A binder for this site on the DUF2325 domain-containing protein has a mixed surface to cover. Nonpolar side chains from strands and helices lie beside charged groups and exposed backbone, so burying the former means finding partners for the latter or leaving them access to water.

Target sequence: MSVMVIGGDYLGVIEKNLYSLGVTKLVHIDGRKAIKKSRLNIPKQISCVLVFTDYVNHNIVKIVKDAAKTQGVPSFFTKRSWGAMEAASMQDELLKLQRAN

Starting design, a 93-residue minibinder: NGILPAEDQESKLSFYKFMFHLLKMQYKPILVDKKVSKELKQAMKETVESIEALIKEIQENMAKGKLRKVQRLLKELLKKIKKLFRLVQEAQS

This is the structural model for those sequences.
């Protein structure tokens, strides 16, 4: 499945967590550039959108909400700090499963 | 023992719902995979239903402003998401 991520700068462990959750293609967009467009077009293959609200321009949240609603694409809005902490926890879980084998 | 502000609790819930959404996308084709045991499929189904019910309970308590209860329920939600993740990994192995 393909996921669009907006903002968050360098993703680090978050990117690894996304792949372990079944993501096969990640489209990562700089949250500071999207002000140039009045409407965002979400590619048809994108299954859902994740926005790091602490790493985007204020107007981006509304632009993404409107585009996601119009195109019927699930969207999620969260702080990167929570994402990084939970991604590290899930990486530990994956390592435990690998060692048990 | 700090209670997270409502905004931070909403952010955590949103990230957990995102993780759950991805896991559900993997779970759906597993349900129809004849190579996966009925017992494993049942465990996944029960876990998914438990997560859905817990998200609804969290949202209801957030609307009531019950921050301490929401924080406890969010910890429980993460445990169930990790359980679903383990079940999905087992089914794909």
């Amino acid at each position: 499945m393909s996921v669009m991520v907006i903002g968050g700068d360098y993703l680090g462990v978050i990117e690894k967590n996304l792949y372990s959750l079944g993501v096969t293609k990640l489209v990562h967009i700089d949250g500071r550039k999207a002000i140039k467009k009045s409407r965002l077009n979400i590619p048809k293959q994108i299954s859902c959108v994740l926005v790091f609200t602490d790493y985007v321009n204020h107007n981006i949240v509304k632009i993404v909400k409107d585009a996601a609603k119009t195109q019927g694409v699930p969207s999620f809005f969260t702080k990167r700090s929570w994402g990084a902490m939970e991604a590290a926890s899930m990486q530990d879980e994956l390592l435990k499963l690998q060692r048990a084998n | 023992n700090g209670i997270l502000p409502a905004e931070d609790q909403e952010s955590k819930l949103s990230f957990y719902k995102f993780m759950f959404h991805l896991l559900k996308m993997q779970y759906k084709p597993i349900l129809v995979d004849k190579k996966v045991s009925k017992e494993l499929k049942q465990a996944m189904k029960e876990t998914v239903e438990s997560i859905e019910a817990l998200i609804k309970e969290i949202q209801e308590n957030m609307a009531k402003g019950k921050l301490r209860k929401v924080q406890r329920l969010l910890k429980e939600l993460l445990k169930k998401i990790k359980k679903l993740f383990r079940l999905v990994q087992e089914a794909q192995s």

All structures and binding outcomes here are computed, and none is measured. At the start, binder helix 1 runs from target Trp82 and Lys79, across Phe76 and Leu50, to Met1 and Leu21. Binder helix 3 lies against the target helix bearing Met90 and Glu93. Each mutant changes the incumbent, the best binder so far, and is compared with it.

Mutant methionine 19 to tryptophan, predicted affinity flag: flat. The indole keeps the methionine's contacts with target Leu21 and Met90, reaches Glu86 and Ala87, and hydrogen bonds to Asn17. The wider footprint brings no clear benefit, and the binder keeps Met19.

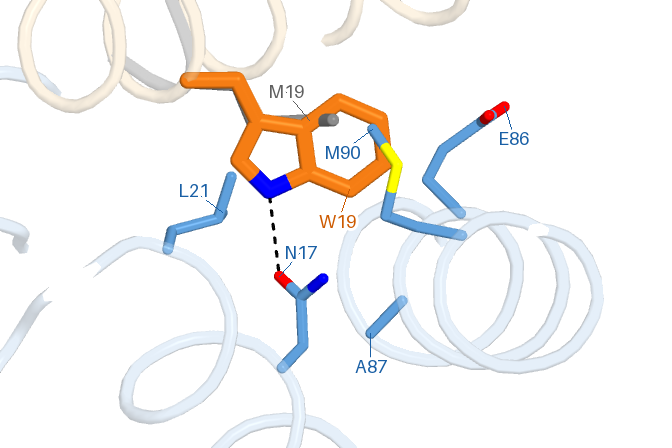
Methionine 19 (gray) to tryptophan (orange), with target Asn17, Leu21, Glu86, Ala87 and Met90 in blue. Here and below, any dashes link polar atoms that lie close in one sampled model; some don't hold up in repeat predictions, and the text doesn't count them.

Changing methionine 19 to isoleucine, leucine 22 to isoleucine and glutamine 26 to tyrosine is likely a setback. Binder Ile19 loses target Met90, while binder Ile22 adds target Val23. The hydrogen bond from position 26 moves along the target backbone from Leu21 to Gly22, and binder Phe15 loses target Leu50. Beta-branched side chains may fit this helix poorly, but no change is isolated.

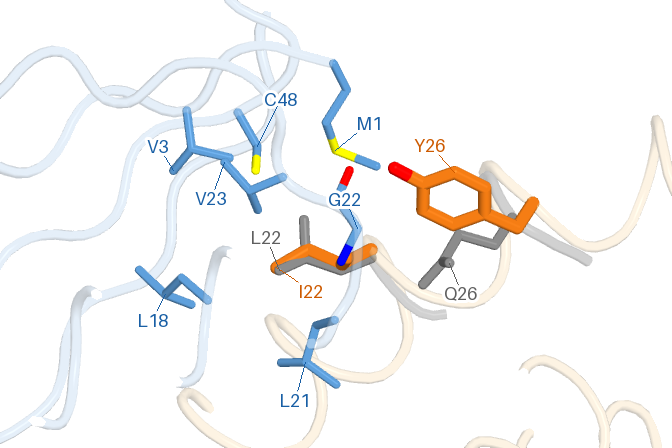
Leucine 22 to isoleucine and glutamine 26 to tyrosine, with target Met1, Leu21, Gly22 and Val23.

If tyrosine 16 is changed to lysine, binding is predicted to be better. The tyrosine hydrogen bonds to target Glu86; the lysine still lies against that glutamate and forms a salt bridge, plausibly a better match for its negative charge. Binder Asp8 also gains a hydrogen bond to target Trp82. This mutant becomes the incumbent.

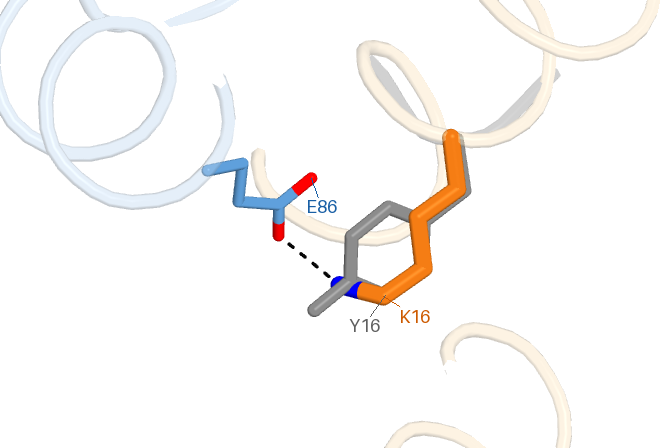
Tyrosine 16 to lysine, beside target Glu86.

For the lysine 82 to alanine mutant, computed affinity declines. Alanine still touches target Met90 and Glu93 but cannot supply the lysine's hydrogen bond to Ser89. That loss may explain the decline, which comes despite a new salt bridge between binder Lys12 and target Glu86.

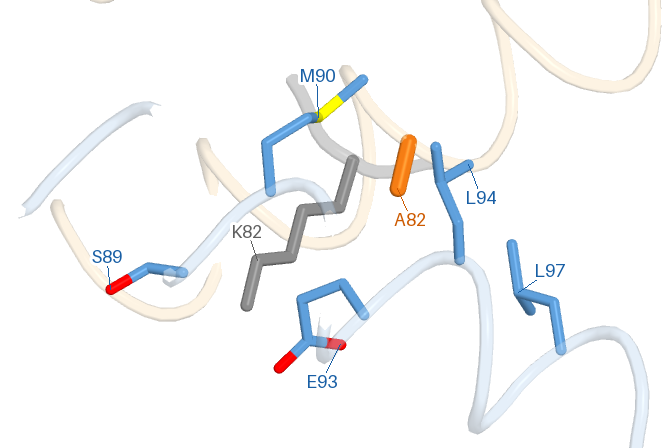
Lysine 82 to alanine, with target Ser89, Met90 and Glu93.

Mutant glutamate 7 to tryptophan, predicted affinity flag: flat. The glutamate's salt bridge to target Lys79 disappears, and the indole finds no lasting partner. The bridge seems dispensable, perhaps because binder Asp8 pairs with the same lysine. The incumbent stands.

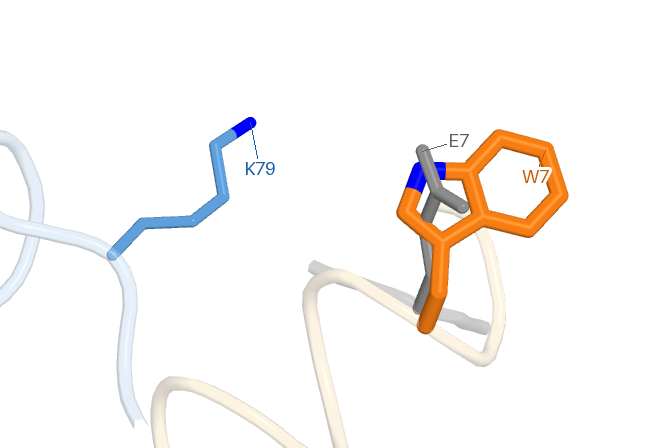
Glutamate 7 to tryptophan, near target Lys79.

Changing phenylalanine 18 to valine, glutamine 26 to arginine and isoleucine 81 to leucine is likely a large setback. Binder Phe18 fills a nonpolar hollow formed by target Val3, Leu18, Cys48, Leu50 and Phe76, whereas valine reaches only Phe76. The arginine hydrogen bonds to the target backbone at Ser20 and Leu21, and the leucine only grazes target Met90, where isoleucine rests. The emptied hollow is a plausible cause, though the changes cannot be separated.

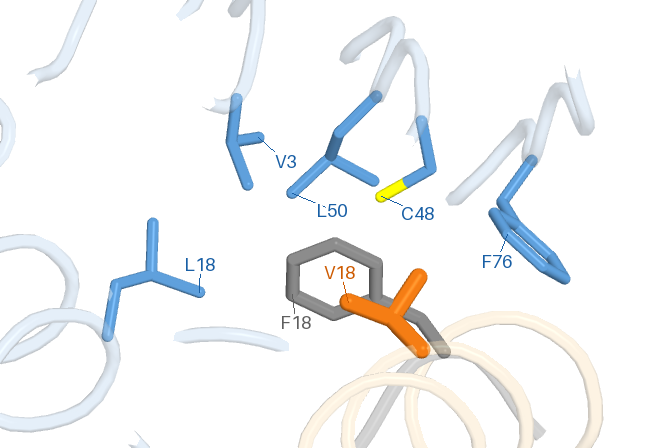
Phenylalanine 18 to valine, among target Val3, Leu18, Cys48, Leu50 and Phe76.

If leucine 4 is changed to methionine, binding is expected to be comparable. Both side chains reach from a binder loop to target Trp82, which appears to accept either nonpolar partner. Leucine stays.

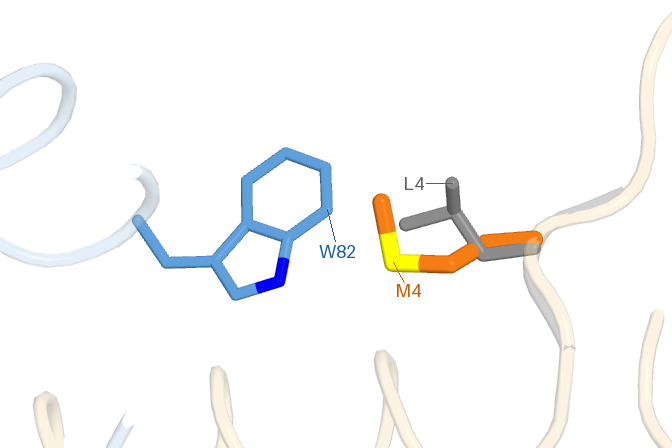
Leucine 4 to methionine, beside target Trp82.

For the leucine 31 to lysine mutant, predicted affinity declines sharply. Neither side chain at this helix 1 position has a persistent target contact, so direct contacts do not explain the result. Elsewhere, binder Glu7 loses its salt bridge, Asp8 its hydrogen bond to target Trp82, and Met19 its contact with target Leu21. A charge here may disturb the binder's own helix packing.

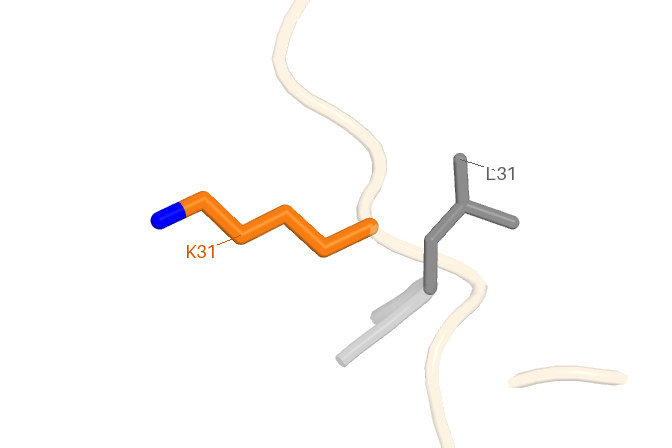
Leucine 31 to lysine, with the old binder overlaid on the new pose and no target residue close enough to draw.

Mutant leucine 4 to isoleucine, leucine 22 to phenylalanine and phenylalanine 85 to tyrosine, predicted affinity flag: far down. Position 4 keeps target Trp82, and binder Phe22 adds target Val3, Val23 and Cys48. Binder Tyr85, however, gives up target Ser20, Leu21 and Leu97. Its hydroxyl may be unwelcome in that largely nonpolar seam between helices, although the other changes could contribute.

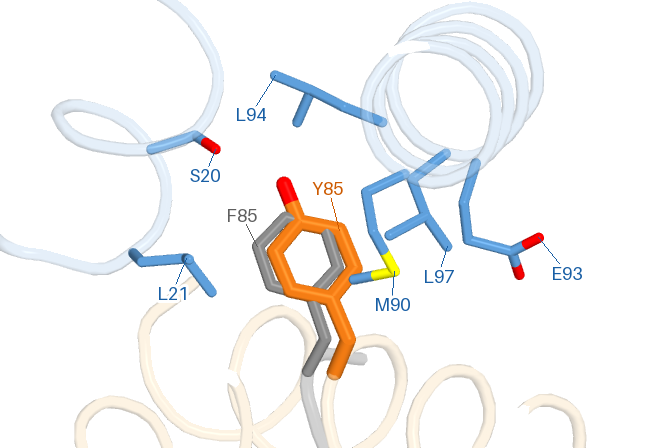
Phenylalanine 85 to tyrosine, with target Ser20, Leu21, Met90, Glu93, Leu94 and Leu97.

Changing methionine 19 to aspartate, leucine 22 to valine and arginine 86 to glutamine is likely a major setback. The binder shifts on the target. Its Asp19 leaves target Leu21 and Met90 and merely brushes Val13 and Lys16. Binder Val22 and Gln86 disengage, and the arginine's salt bridge to target Glu93 is gone. The cost of burying a carboxylate against nonpolar side chains could contribute to the shift.

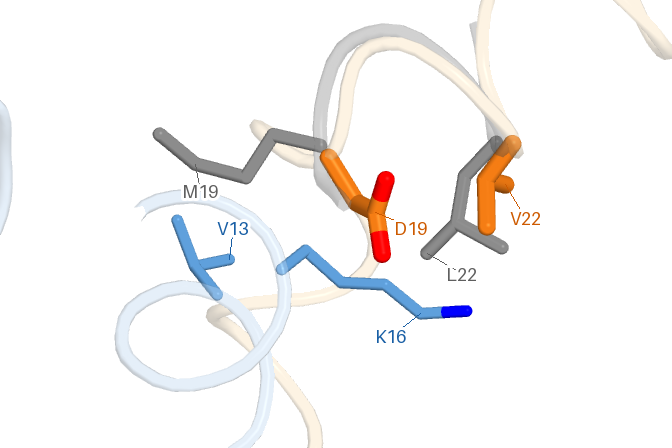
Methionine 19 to aspartate and leucine 22 to valine, with target Val13 and Lys16 and the old binder overlaid on the new pose.

If leucine 23 is changed to asparagine, arginine 86 to histidine and glutamine 89 to arginine, binding is predicted to be much poorer. The old side chains meet target Leu21, Glu93 and Leu97, while none of the replacements holds a contact. Histidine is shorter than arginine and mostly neutral, which fits the loss of the bridge to target Glu93, but its share of the damage is unknown.

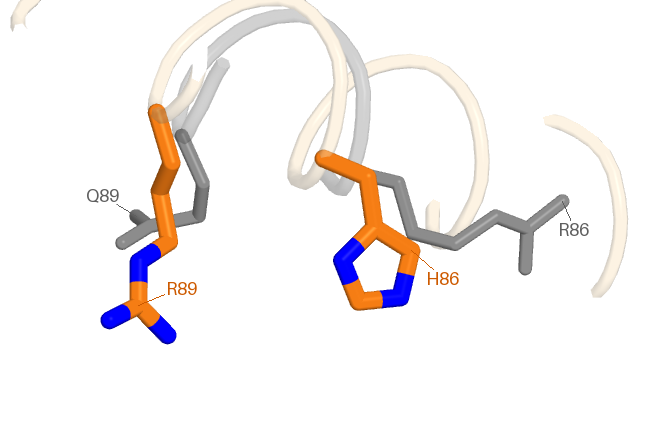
Arginine 86 to histidine and glutamine 89 to arginine, with the old binder overlaid on the new pose and no target residue close enough to draw.

For the mutant combining phenylalanine 15 to tyrosine, phenylalanine 18 to methionine and histidine 21 to phenylalanine, modelled affinity improves. Binder Tyr15 keeps the ring's contacts with target Leu50, Thr78, Gly83 and Glu86 and adds a hydrogen bond to Asn17. The flexible methionine retains target Leu18, Leu50 and Phe76 while releasing Val3 and Cys48. Binder Phe21 covers target Cys48, Pro74 and Phe76 with a less polar ring and adds Ser47. The credit belongs to the set, and all three changes enter the incumbent.

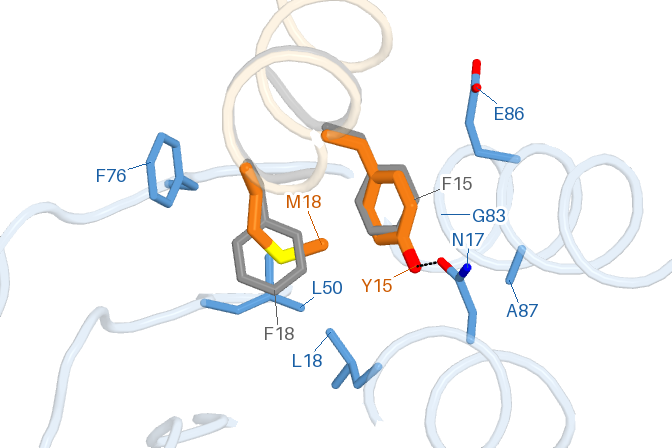
Phenylalanine 15 to tyrosine and phenylalanine 18 to methionine, with target Asn17, Leu18, Leu50, Phe76 and Glu86.

Mutant leucine 22 to tryptophan, predicted affinity flag: flat. Beyond the leucine's contacts with target Met1, Leu21 and Val23, the indole reaches Ser2, Val3, Ser47 and Cys48, while binder Glu7 loses its salt bridge. There is apparently room for bulk here but no net reward, so leucine stays.

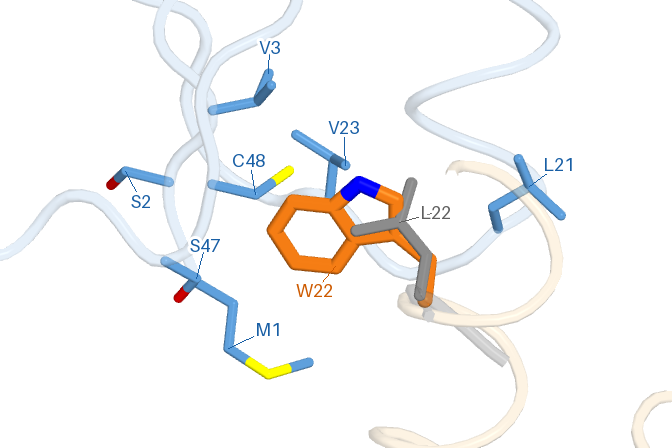
Leucine 22 to tryptophan, with target Met1, Val3, Leu21, Val23 and Cys48.

Changing lysine 16 to tyrosine, glutamine 26 to isoleucine and lysine 82 to leucine is likely a severe setback. Each change removes a polar interaction with the target: respectively, the salt bridge to Glu86, the hydrogen bond to the Leu21 backbone and the hydrogen bond to Ser89. Binder Arg86 also loses target Glu93. The result agrees with the single mutants at positions 16 and 82, and the losses may add up.

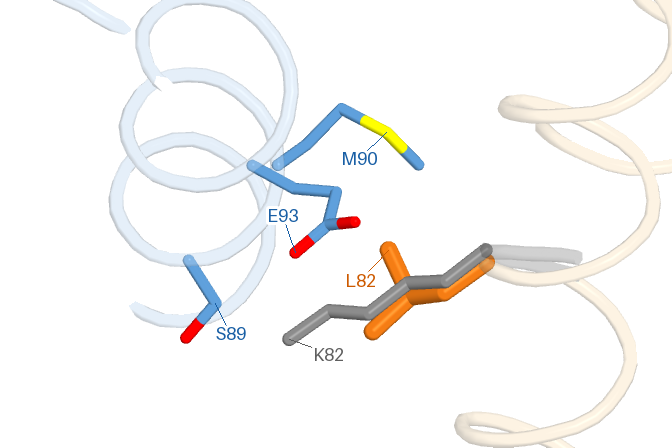
Lysine 82 to leucine, with target Ser89, Met90 and Glu93.

If aspartate 8 is changed to asparagine, binding is expected to be poorer. The amide preserves the contacts with target Trp82 but offers target Lys79 only a hydrogen bond in place of a salt bridge. Since the two side chains are nearly the same shape, the charge is probably what matters.

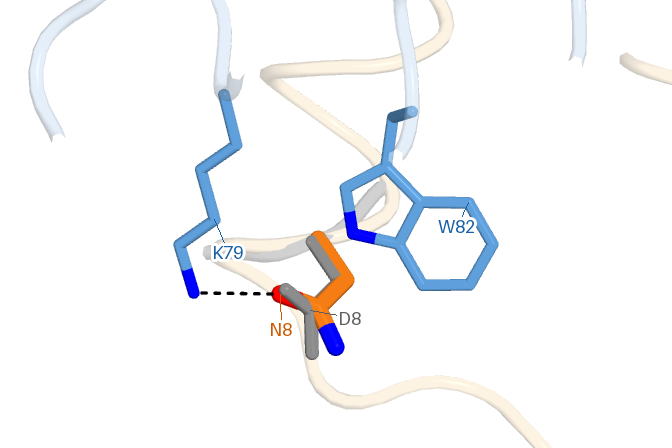
Aspartate 8 to asparagine, with target Lys79 and Trp82.

For the glutamine 89 to phenylalanine mutant, computed affinity holds steady. The ring keeps target Leu97 and adds Leu94 and Gln98. Near the end of binder helix 3, these contacts may be too exposed to contribute much, and the change is not kept.

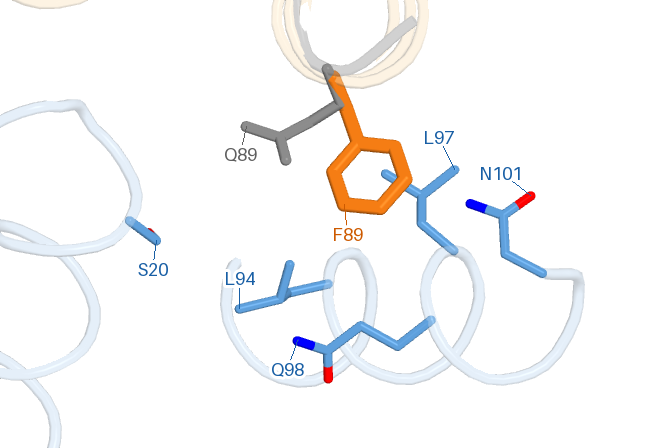
Glutamine 89 to phenylalanine, with target Leu94, Leu97 and Gln98.

Mutant tyrosine 15 to methionine, predicted affinity flag: down. Methionine still meets target Gly83 and Glu86 but loses Leu50, Thr78 and the hydrogen bond to Asn17. The tyrosine seems to span the target's strands and helices in a way methionine does not, though this mutant cannot separate the ring's role from the hydroxyl's.

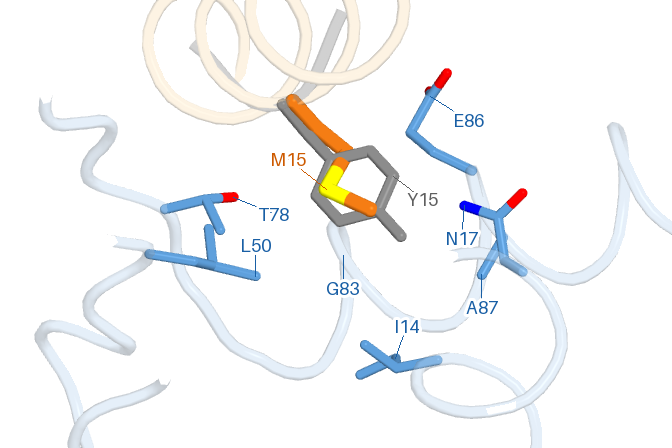
Tyrosine 15 to methionine, with target Asn17, Leu50, Thr78, Gly83 and Glu86.

Changing serine 14 to alanine, methionine 18 to isoleucine and glutamine 26 to aspartate is likely a large setback. Alanine lacks the hydroxyl that bonds to the target backbone at Phe77, isoleucine loses target Leu18, and the shorter aspartate misses the backbone of target Leu21. Lost hydrogen bonds and thinner packing may both contribute.

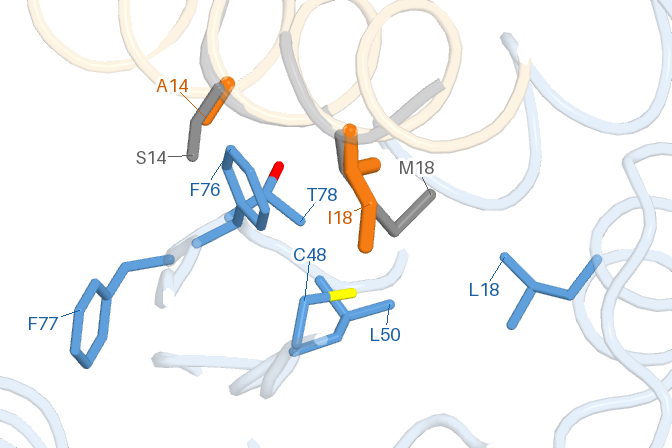
Methionine 18 to isoleucine and serine 14 to alanine, with target Leu18, Leu50, Phe76, Phe77 and Thr78.

The best design overall carries tyrosine 16 to lysine, phenylalanine 15 to tyrosine, phenylalanine 18 to methionine and histidine 21 to phenylalanine. It is predicted to bind far better than the start, and its interface is modelled with confidence.

Final sequence: NGILPAEDQESKLSYKKMMFFLLKMQYKPILVDKKVSKELKQAMKETVESIEALIKEIQENMAKGKLRKVQRLLKELLKKIKKLFRLVQEAQS

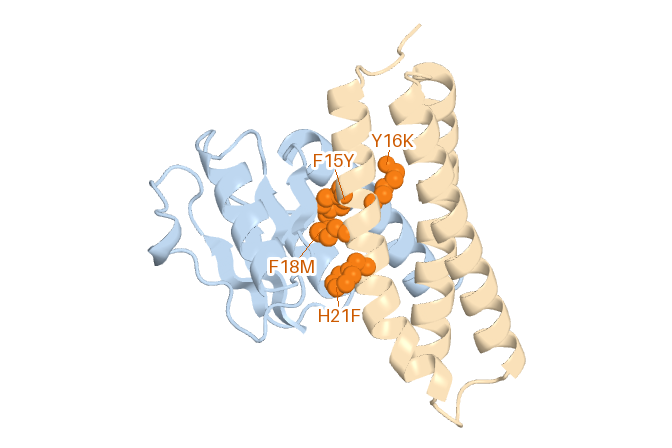
The final complex, with the target pale blue, the binder pale orange and the side chains that differ from the start as orange spheres.

The predictions favor a binder whose helix 1 lays substantial, mostly nonpolar side chains over target Leu18, Leu21, Leu50 and Phe76. In the best combination, binder position 15 is a tyrosine that also reaches target Asn17, positions 18 and 19 are long and nonpolar, 21 is aromatic and 22 is leucine. On helix 3, binder Phe85 covers the seam around target Leu21, Met90 and Leu94.

Around that core, they favor matched polar partners. Single changes support an acid at binder position 8 for target Lys79, a lysine at 16 for target Glu86 and a lysine at 82 for target Ser89. Combined changes suggest, less firmly, keeping binder Ser14 and Gln26 for the target backbone and binder Arg86 for target Glu93.

The predictions disfavor lysine in place of binder Leu31, even though it lies off the interface. Designs with beta-branched residues at binder positions 18 or 22, aspartate at 19 or tyrosine at 85 also fare poorly, always alongside other changes. Extra aromatic bulk at 7, 19, 22 or 89 brings no predicted gain, even where it touches more of the target.